The surface at issue on NblA, the phycobilisome degradation protein from Oscillatoriales, is mostly helical and mixes aliphatic side chains with charged ones. A binder, here a nanobody, has to make contacts that repay the cost of taking water away from both kinds.

Target sequence: MEIQGDRLSTEQLVERILLSGEVSRIDREQLKLALLNDSITEKELVLIEQVLDRVRKGLLNIVDKNSI

Starting nanobody, the first template: QVQLVESGGGLVQAGGSLRLSCAASGNIFGLSIMGWYRQTPGSQRELVATILFAEVLPAGNTNYVDSVKGRFTISGDNAKNTVYLQMSSLKPEDTAVYYCNLKRYNKEGRTMDIYWGQGTQVTVSS

Predicted structure:
């Protein structure tokens, strides 16, 4: 349920992923939404790539949690 | 350079189905979003469906414009660098030119590179 209508900033999203060590289904949805934003910045893209690089290196777990 | 090759458009009667395909030639590995947009004359190009298409993430995380939910399905085949739009229960108002779109992260330039297909006409007769 989307109560506030707000989404995490890309920085907040990436920080949460790095602290948790997991990339959930909701995290992947928010990454997609950030990438669809026409105003996405260079800094945001670099942050997102850092997440993908860690997944590539086996340092983050992809999980398929069904979050509400 | 990436080229997008669309296929599957055409003429169909209302209630019918079509399957659009978009094959990317070139390296699309890494972070990307593929999708379909459509446009009628005199209107802005509108988003129809998107799919997250990243090398190291499961393919998925799809979105649809409300008017096509339950009727259209976007899917991806990572092995073929291809996305599909299965269109069912087609209506005359779905008539448009459908464009494939790829937004791919350019790590060197720290930008999203945007690629468009040539467009394929879908015409739904009543």
């Amino acid at each position: 349920m989307e109560i506030q209508g707000d989404r995490l900033s890309t920085e907040q999203l990436v920080e949460r992923i790095l602290l948790s060590g997991e990339v959930s289904r909701i995290d992947r949805e928010q990454l997609k939404l950030a990438l669809l934003n026409d105003s996405i910045t260079e800094k945001e893209l670099v942050l997102i790539e850092q997440v993908l690089d860690r997944v590539r290196k086996g340092l983050l777990n992809i999980v398929d949690k069904n979050s509400i | 350079q990436v080229q997008l090759v669309e296929s599957g458009g055409g003429l169909v009667q209302a209630g019918g189905s079509l399957r659009l395909s978009c094959a990317a030639s070139g390296n699309i590995f890494g972070l990307s979003i593929m999708g379909w947009y459509r446009q009628t004359p005199g209107s802005q190009r509108e988003l129809v469906a998107t799919i997250l298409f990243a090398e190291v993430l499961p393919a998925g995380n799809t979105n649809y414009v409300d008017s096509v939910k339950g009727r259209f399905t976007i899917s991806g085949d990572n092995a073929k660098n291809t996305v599909y739009l299965q269109m069912s229960s087609l209506k005359p108002e779905d008539t448009a030119v459908y464009y494939c779109n790829l937004k791919r992260y350019n790590k060197e330039g720290r930008t999203m590179d945007i690629y468009w297909g040539q467009g394929t006409q879908v015409t739904v007769s009543s």

All structures and binding outcomes here come from a model, and none was measured. Residues are numbered sequentially along each chain, not by an antibody scheme.

## Design 1: Thr111Asn

Thr111Asn, in CDR3, leaves predicted binding about the same. The model places neither version reliably on the target, so contacts cannot be compared, and the template keeps threonine.

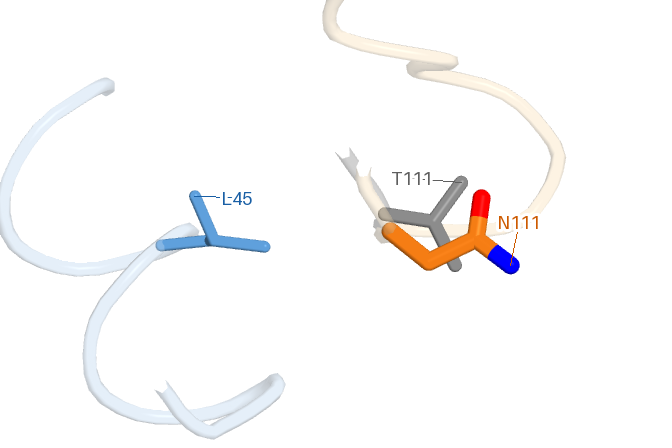
Thr111Asn near target Leu45, with the old side chain gray, the new one orange and the target blue. Only one of the repeated predictions is pictured each time, with dashes for its possible hydrogen bonds; only those that persist from model to model count as bonds in the text.

## Design 2: Leu52Gln

Leu52Gln, in CDR2, is predicted to destabilize the complex and is dropped. Trading a hydrocarbon side chain for an amide may cost nonpolar contact, but the binding geometry is too uncertain to show it.

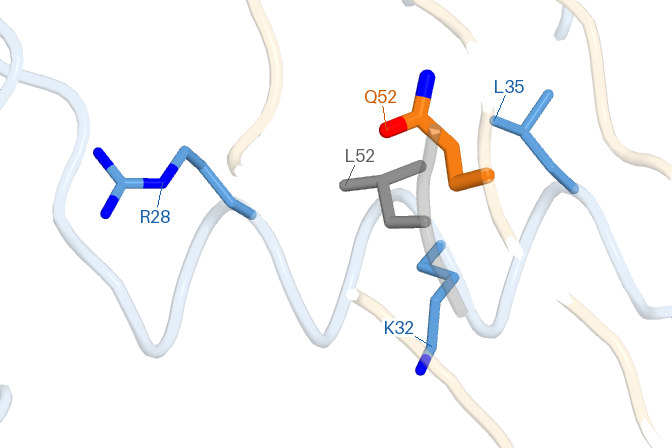
Leu52Gln with target Arg28, Lys32 and Leu35.

## Design 3: Lys107Pro

With Lys107Pro in CDR3, predicted affinity is essentially unchanged. Proline removes a charge and restricts the backbone, yet the nanobody still has no settled placement. Lysine stays.

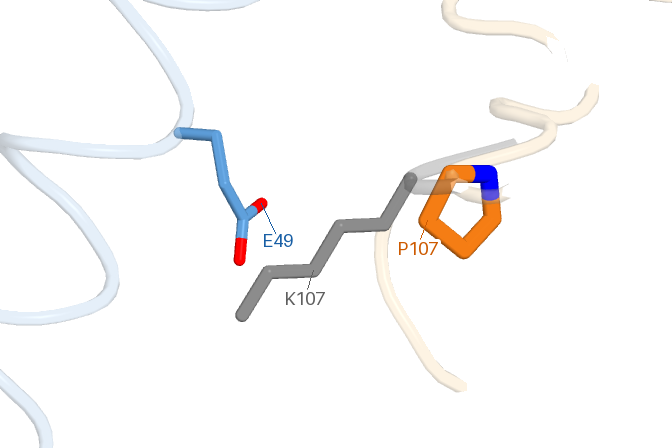
Lys107Pro with target Glu49.

## Design 4: Leu52Asn

Leu52Asn is a predicted loss and is not kept. No dependable contacts explain it, but two amides of different length now fare poorly here, which suggests that polarity is the problem.

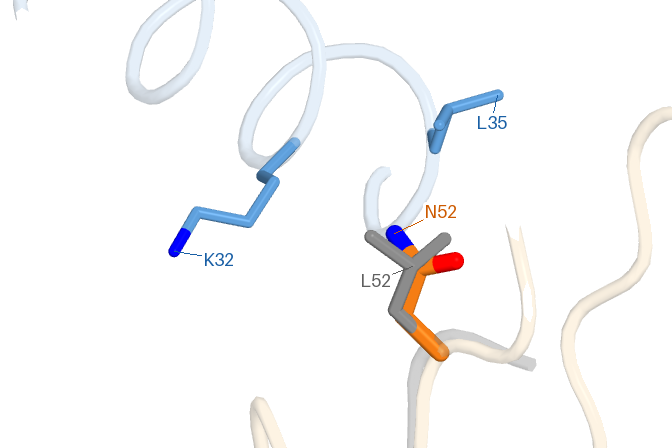
Leu52Asn with target Lys32 and Leu35, the old binder overlaid on the new pose.

## Design 5: Leu31Phe

Leu31Phe, in CDR1, makes the nanobody less likely to bind, by the model. A rigid ring may fit less well than leucine, though neither structure is reliable enough to confirm that. The template is unchanged.

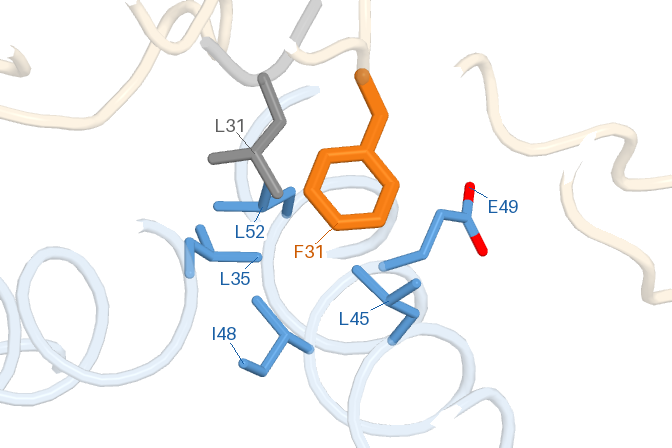
Leu31Phe among target Leu35, Leu45, Ile48, Glu49 and Leu52.

## Design 6: Val56Phe

Val56Phe, in CDR2, is predicted to stabilize the complex. The nanobody now takes a defined position, with its new ring against target Arg56. Phenylalanine reaches farther than valine and offers arginine a flat face, which may help anchor the loop. This design becomes the template.

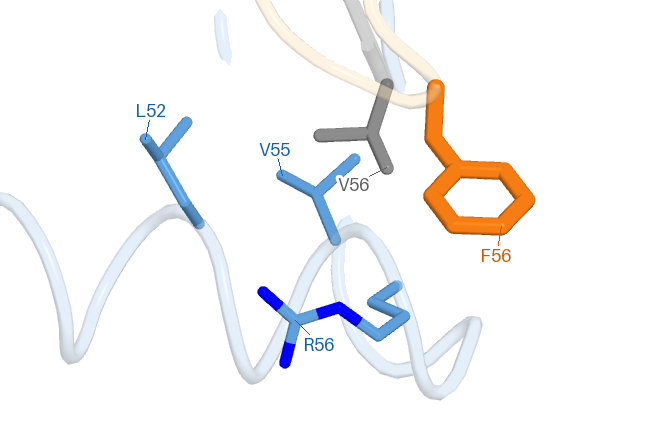
Val56Phe with target Leu52, Val55 and Arg56.

## Design 7: Leu57Phe+Arg110Asn

Leu57Phe+Arg110Asn gives a large predicted gain. In CDR2, Leu57 lay against target Arg28, Leu52, Val55 and Ile62, whereas Phe57 meets target Leu31, Lys32, Leu35 and Leu52, a leucine-rich patch suited to a large nonpolar ring. In CDR3, Arg110 touched target Val46 and formed a salt bridge with Glu42, while Asn110 only grazes Val46.

The nanobody also shifts. Its Leu31 gains contact with target Leu45 and Glu49, and its Leu47 with target Asp38. Its Ile33 leaves target Lys32 and Leu36, and its Thr50 loses a hydrogen bond to that lysine. Better nonpolar burial may outweigh the lost polar bonds, but neither mutation can be credited alone. Both enter the template.

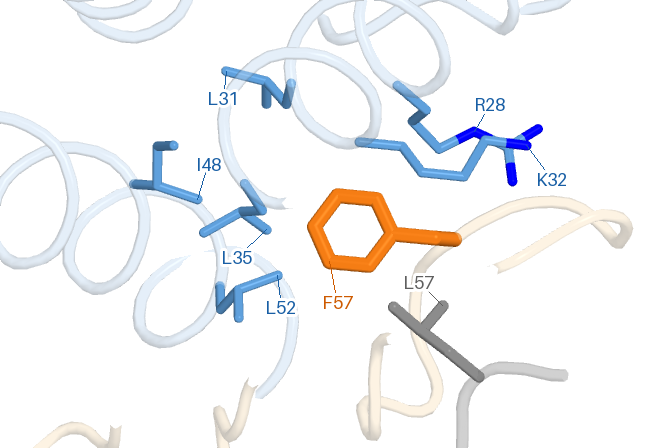
Leu57Phe with target Arg28, Leu31, Lys32, Leu35, Ile48 and Leu52, the old binder overlaid on the new pose.

## Design 8: Leu31Ile

Leu31Ile makes little difference to predicted binding. Isoleucine retains target Leu35, Glu49 and Leu52 and exchanges Leu45 for Ile48, so this patch seems to accept either aliphatic shape. The template keeps leucine.

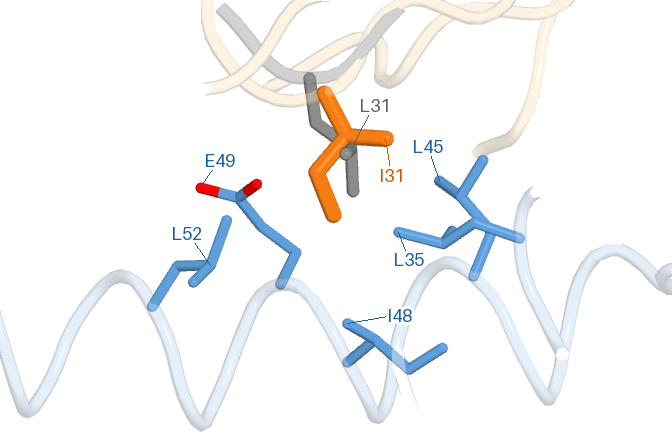
Leu31Ile among target Leu35, Leu45, Ile48, Glu49 and Leu52.

## Design 9: Leu31Asn

With Leu31Asn, predicted binding is far weaker. Leucine covered target Leu35, Leu45, Glu49 and Leu52, and with asparagine the model can no longer place the nanobody reliably. An amide among those leucines would probably shed water without finding enough hydrogen bonds in return. The mutation is dropped.

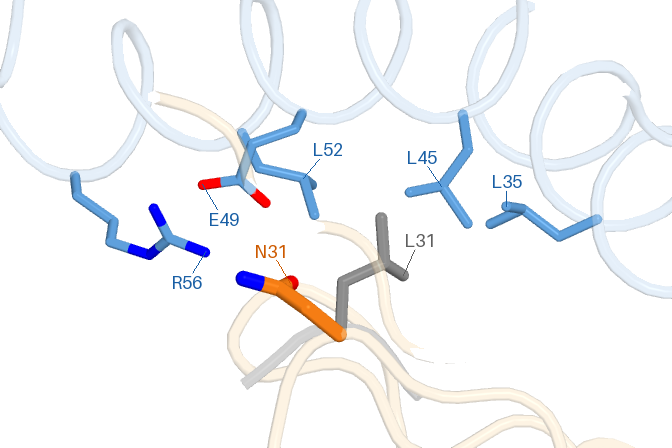
Leu31Asn overlaid on the template's pose, with target Leu35, Leu45, Glu49, Leu52 and Arg56.

## Design 10: Leu52Val

Leu52Val leaves predicted affinity about level. Leucine touched target Lys32 and Leu35, while valine touches Leu35 and Leu36, and binder Ile33 picks up target Ile40. Alongside the amides tried on the starting nanobody, this suggests that nonpolar character matters more here than exact size. Valine is not carried forward.

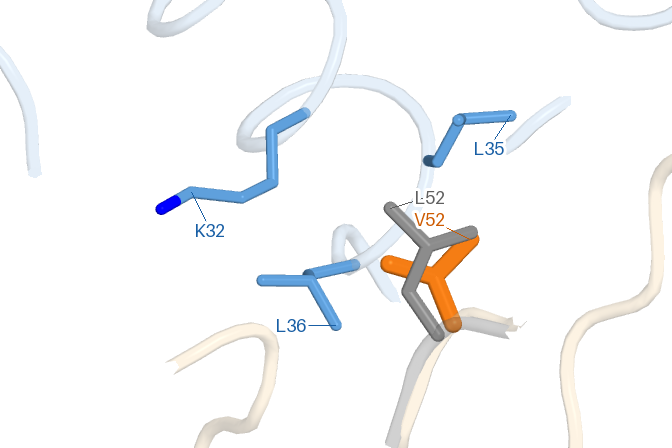
Leu52Val with target Lys32, Leu35 and Leu36.

## Design 11: Ile33Leu+Ile51Leu

Ile33Leu+Ile51Leu is predicted to destabilize the complex severely. In CDR1, position 33 keeps target Leu35 and adds Leu36. In CDR2, position 51 loses its faint contact with target Leu36, and farther away binder Met112 parts from target Thr41. These small changes do not explain so large a loss, though altered branching might disturb how the loops are supported. Both isoleucines stay.

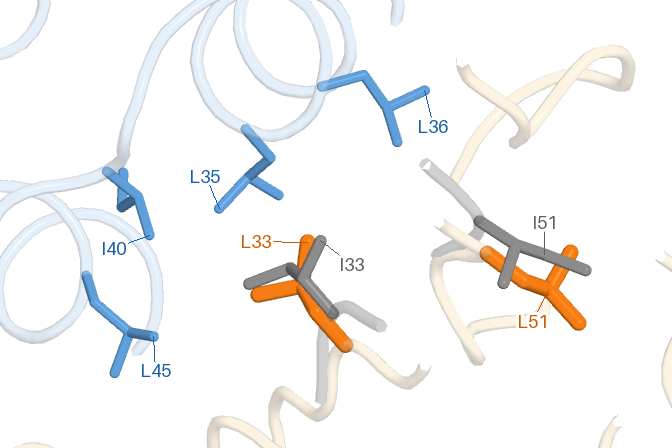
Ile33Leu+Ile51Leu with target Leu35, Leu36, Ile40 and Leu45.

## Design 12: Tyr105Met+Thr111Ser

For the CDR3 pair Tyr105Met+Thr111Ser, predicted affinity is much lower. Methionine meets target Leu45, Val46 and Glu49, just as tyrosine did. Thr111 rested on target Glu42, whereas serine only brushes Glu42 and Val46, and binder Met112 again loses target Thr41. Losing the rigid ring, the threonine methyl or both may loosen the loop. Neither mutation is kept.

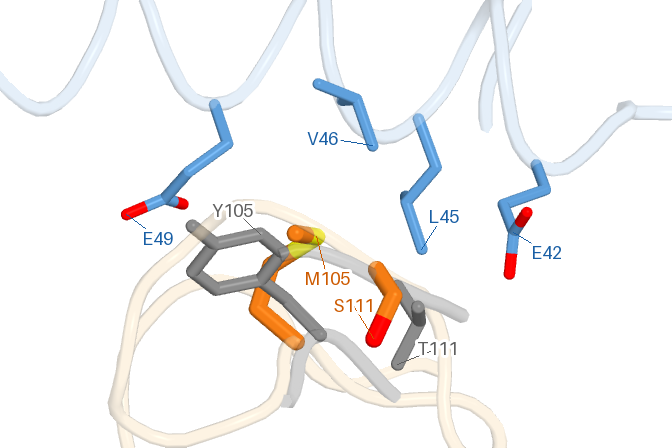
Tyr105Met+Thr111Ser with target Glu42, Leu45, Val46 and Glu49.

## Design 13: Leu31Arg

Leu31Arg brings a large predicted loss. Leucine's contacts with target Leu35, Leu45, Glu49 and Leu52 give way to an uncertain placement. Arginine could in principle pair with that glutamate, but burying a bulky charge among leucines probably costs more. The template stands.

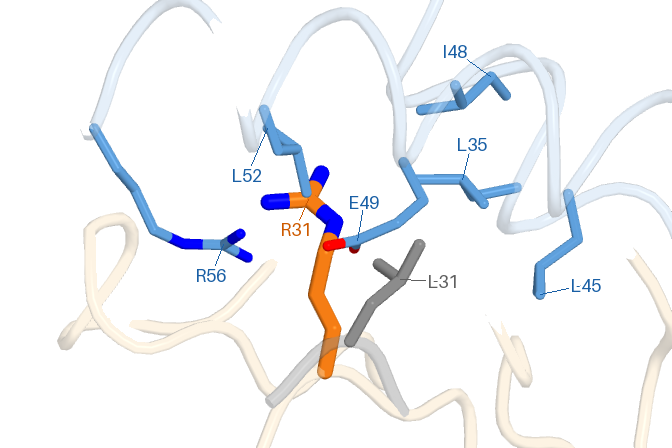
Leu31Arg overlaid on the template's pose, with target Leu35, Leu45, Ile48, Glu49, Leu52 and Arg56.

## Design 14: Thr50Leu

With Thr50Leu in CDR2, predicted binding is stronger. Threonine made a hydrogen bond to the backbone of target Leu36. Leucine instead rests against target Leu36 and Asn37, while binder Asn63 now bonds to the Leu36 backbone. The gain plausibly comes from adding packing while that backbone still has a polar partner. This design becomes the template.

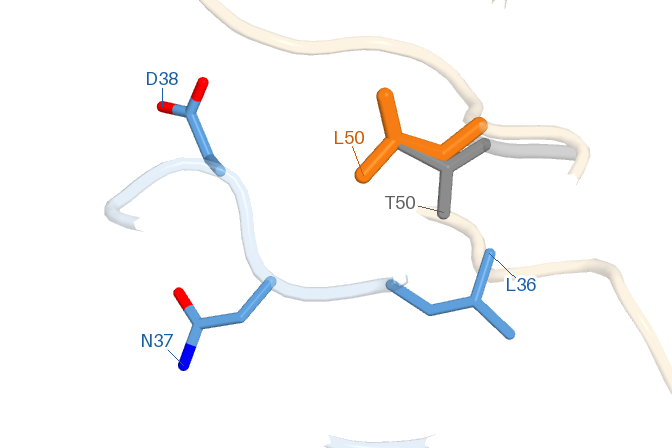
Thr50Leu with target Leu36, Asn37 and Asp38.

## Design 15: Leu31Arg+Met112Asn

Leu31Arg+Met112Asn is far less likely to bind, by the model. In the template, binder Leu31 covers its leucine-rich patch, and Met112 in CDR3 lies along target Thr41, Glu42 and Leu45. The double mutant has no reliable placement and is dropped. Leu31Arg was already very damaging alone, so this result says little about position 112.

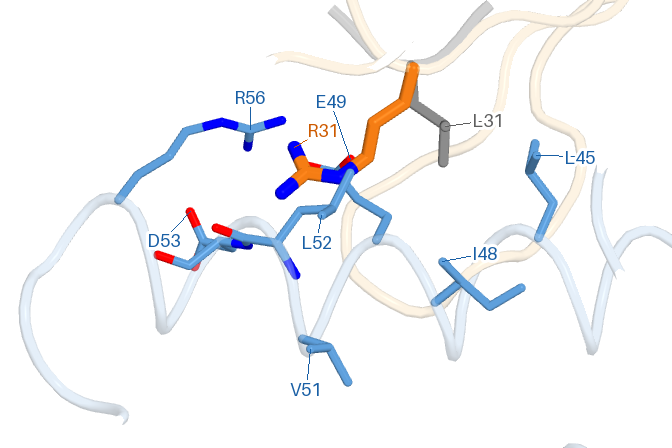
Leu31Arg overlaid on the template's pose, near target residues including Leu45, Ile48, Glu49 and Leu52.

## Design 16: Met112Asn

Met112Asn alone lowers predicted affinity sharply. Methionine spanned target Thr41, Glu42 and Leu45, with a backbone hydrogen bond to Glu42, and asparagine retains only Leu45. Elsewhere, binder Leu31, Leu50 and Thr111 lose target Leu45, Asn37 and Glu42, respectively. The long nonpolar side chain thus appears to help seat the wider interface, and it stays.

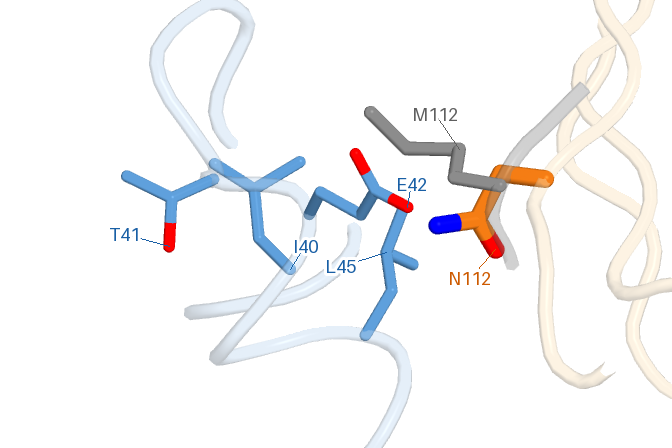
Met112Asn with target Ile40, Thr41, Glu42 and Leu45.

## What this target wants

The best design is that of Design 14, which carries Thr50Leu+Val56Phe+Leu57Phe+Arg110Asn. Its predicted binding is far stronger than the starting nanobody's, and the model is confident of its interface.

Final sequence: QVQLVESGGGLVQAGGSLRLSCAASGNIFGLSIMGWYRQTPGSQRELVALILFAEFFPAGNTNYVDSVKGRFTISGDNAKNTVYLQMSSLKPEDTAVYYCNLKRYNKEGNTMDIYWGQGTQVTVSS

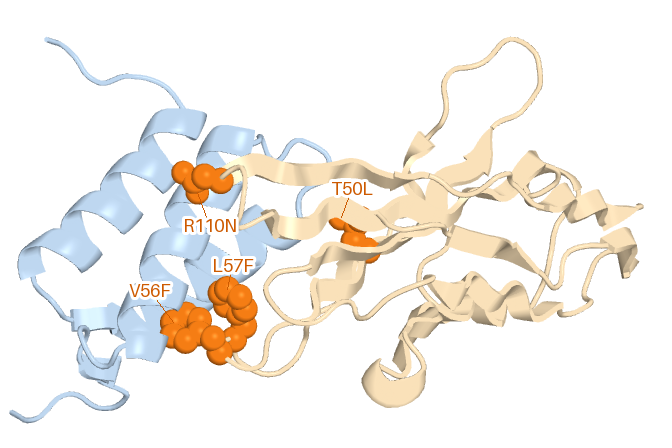
The final complex, with the target pale blue, the binder pale orange and the side chains changed from the start as orange spheres.

The predictions favor nonpolar side chains from all three loops, laid across the target's helices. In CDR2, they favor aromatic rings: Phe56, which now meets target Val23, Arg28, Leu52 and Val55, and Phe57, against target Leu31, Lys32, Leu35 and Leu52, although the benefit of Phe57 is seen only together with Asn110. Aliphatic residues suit the surface around target Leu35 and Leu36: leucine at binder position 50, leucine or valine at 52, and leucine or isoleucine at 31. In CDR3, methionine is favored at 112, over target Thr41, Glu42 and Leu45.

Hydrogen bonds accompany this packing. The binder backbone at 56 reaches target Arg28, and at 59 and 60 target Lys32, while framework Tyr37 and Asn63 bond to target Asp38 and the Leu36 backbone, respectively. The salt bridge from binder Arg110 appears dispensable.

The predictions argue against asparagine or arginine at binder position 31 and asparagine at 112. Phenylalanine at 31 and amides at 52 are also disfavored, though tried only on the starting nanobody. Binder Ile33 and Ile51, and likewise Tyr105 and Thr111, are best retained, since even mild-looking mutations of either pair bring a large predicted loss.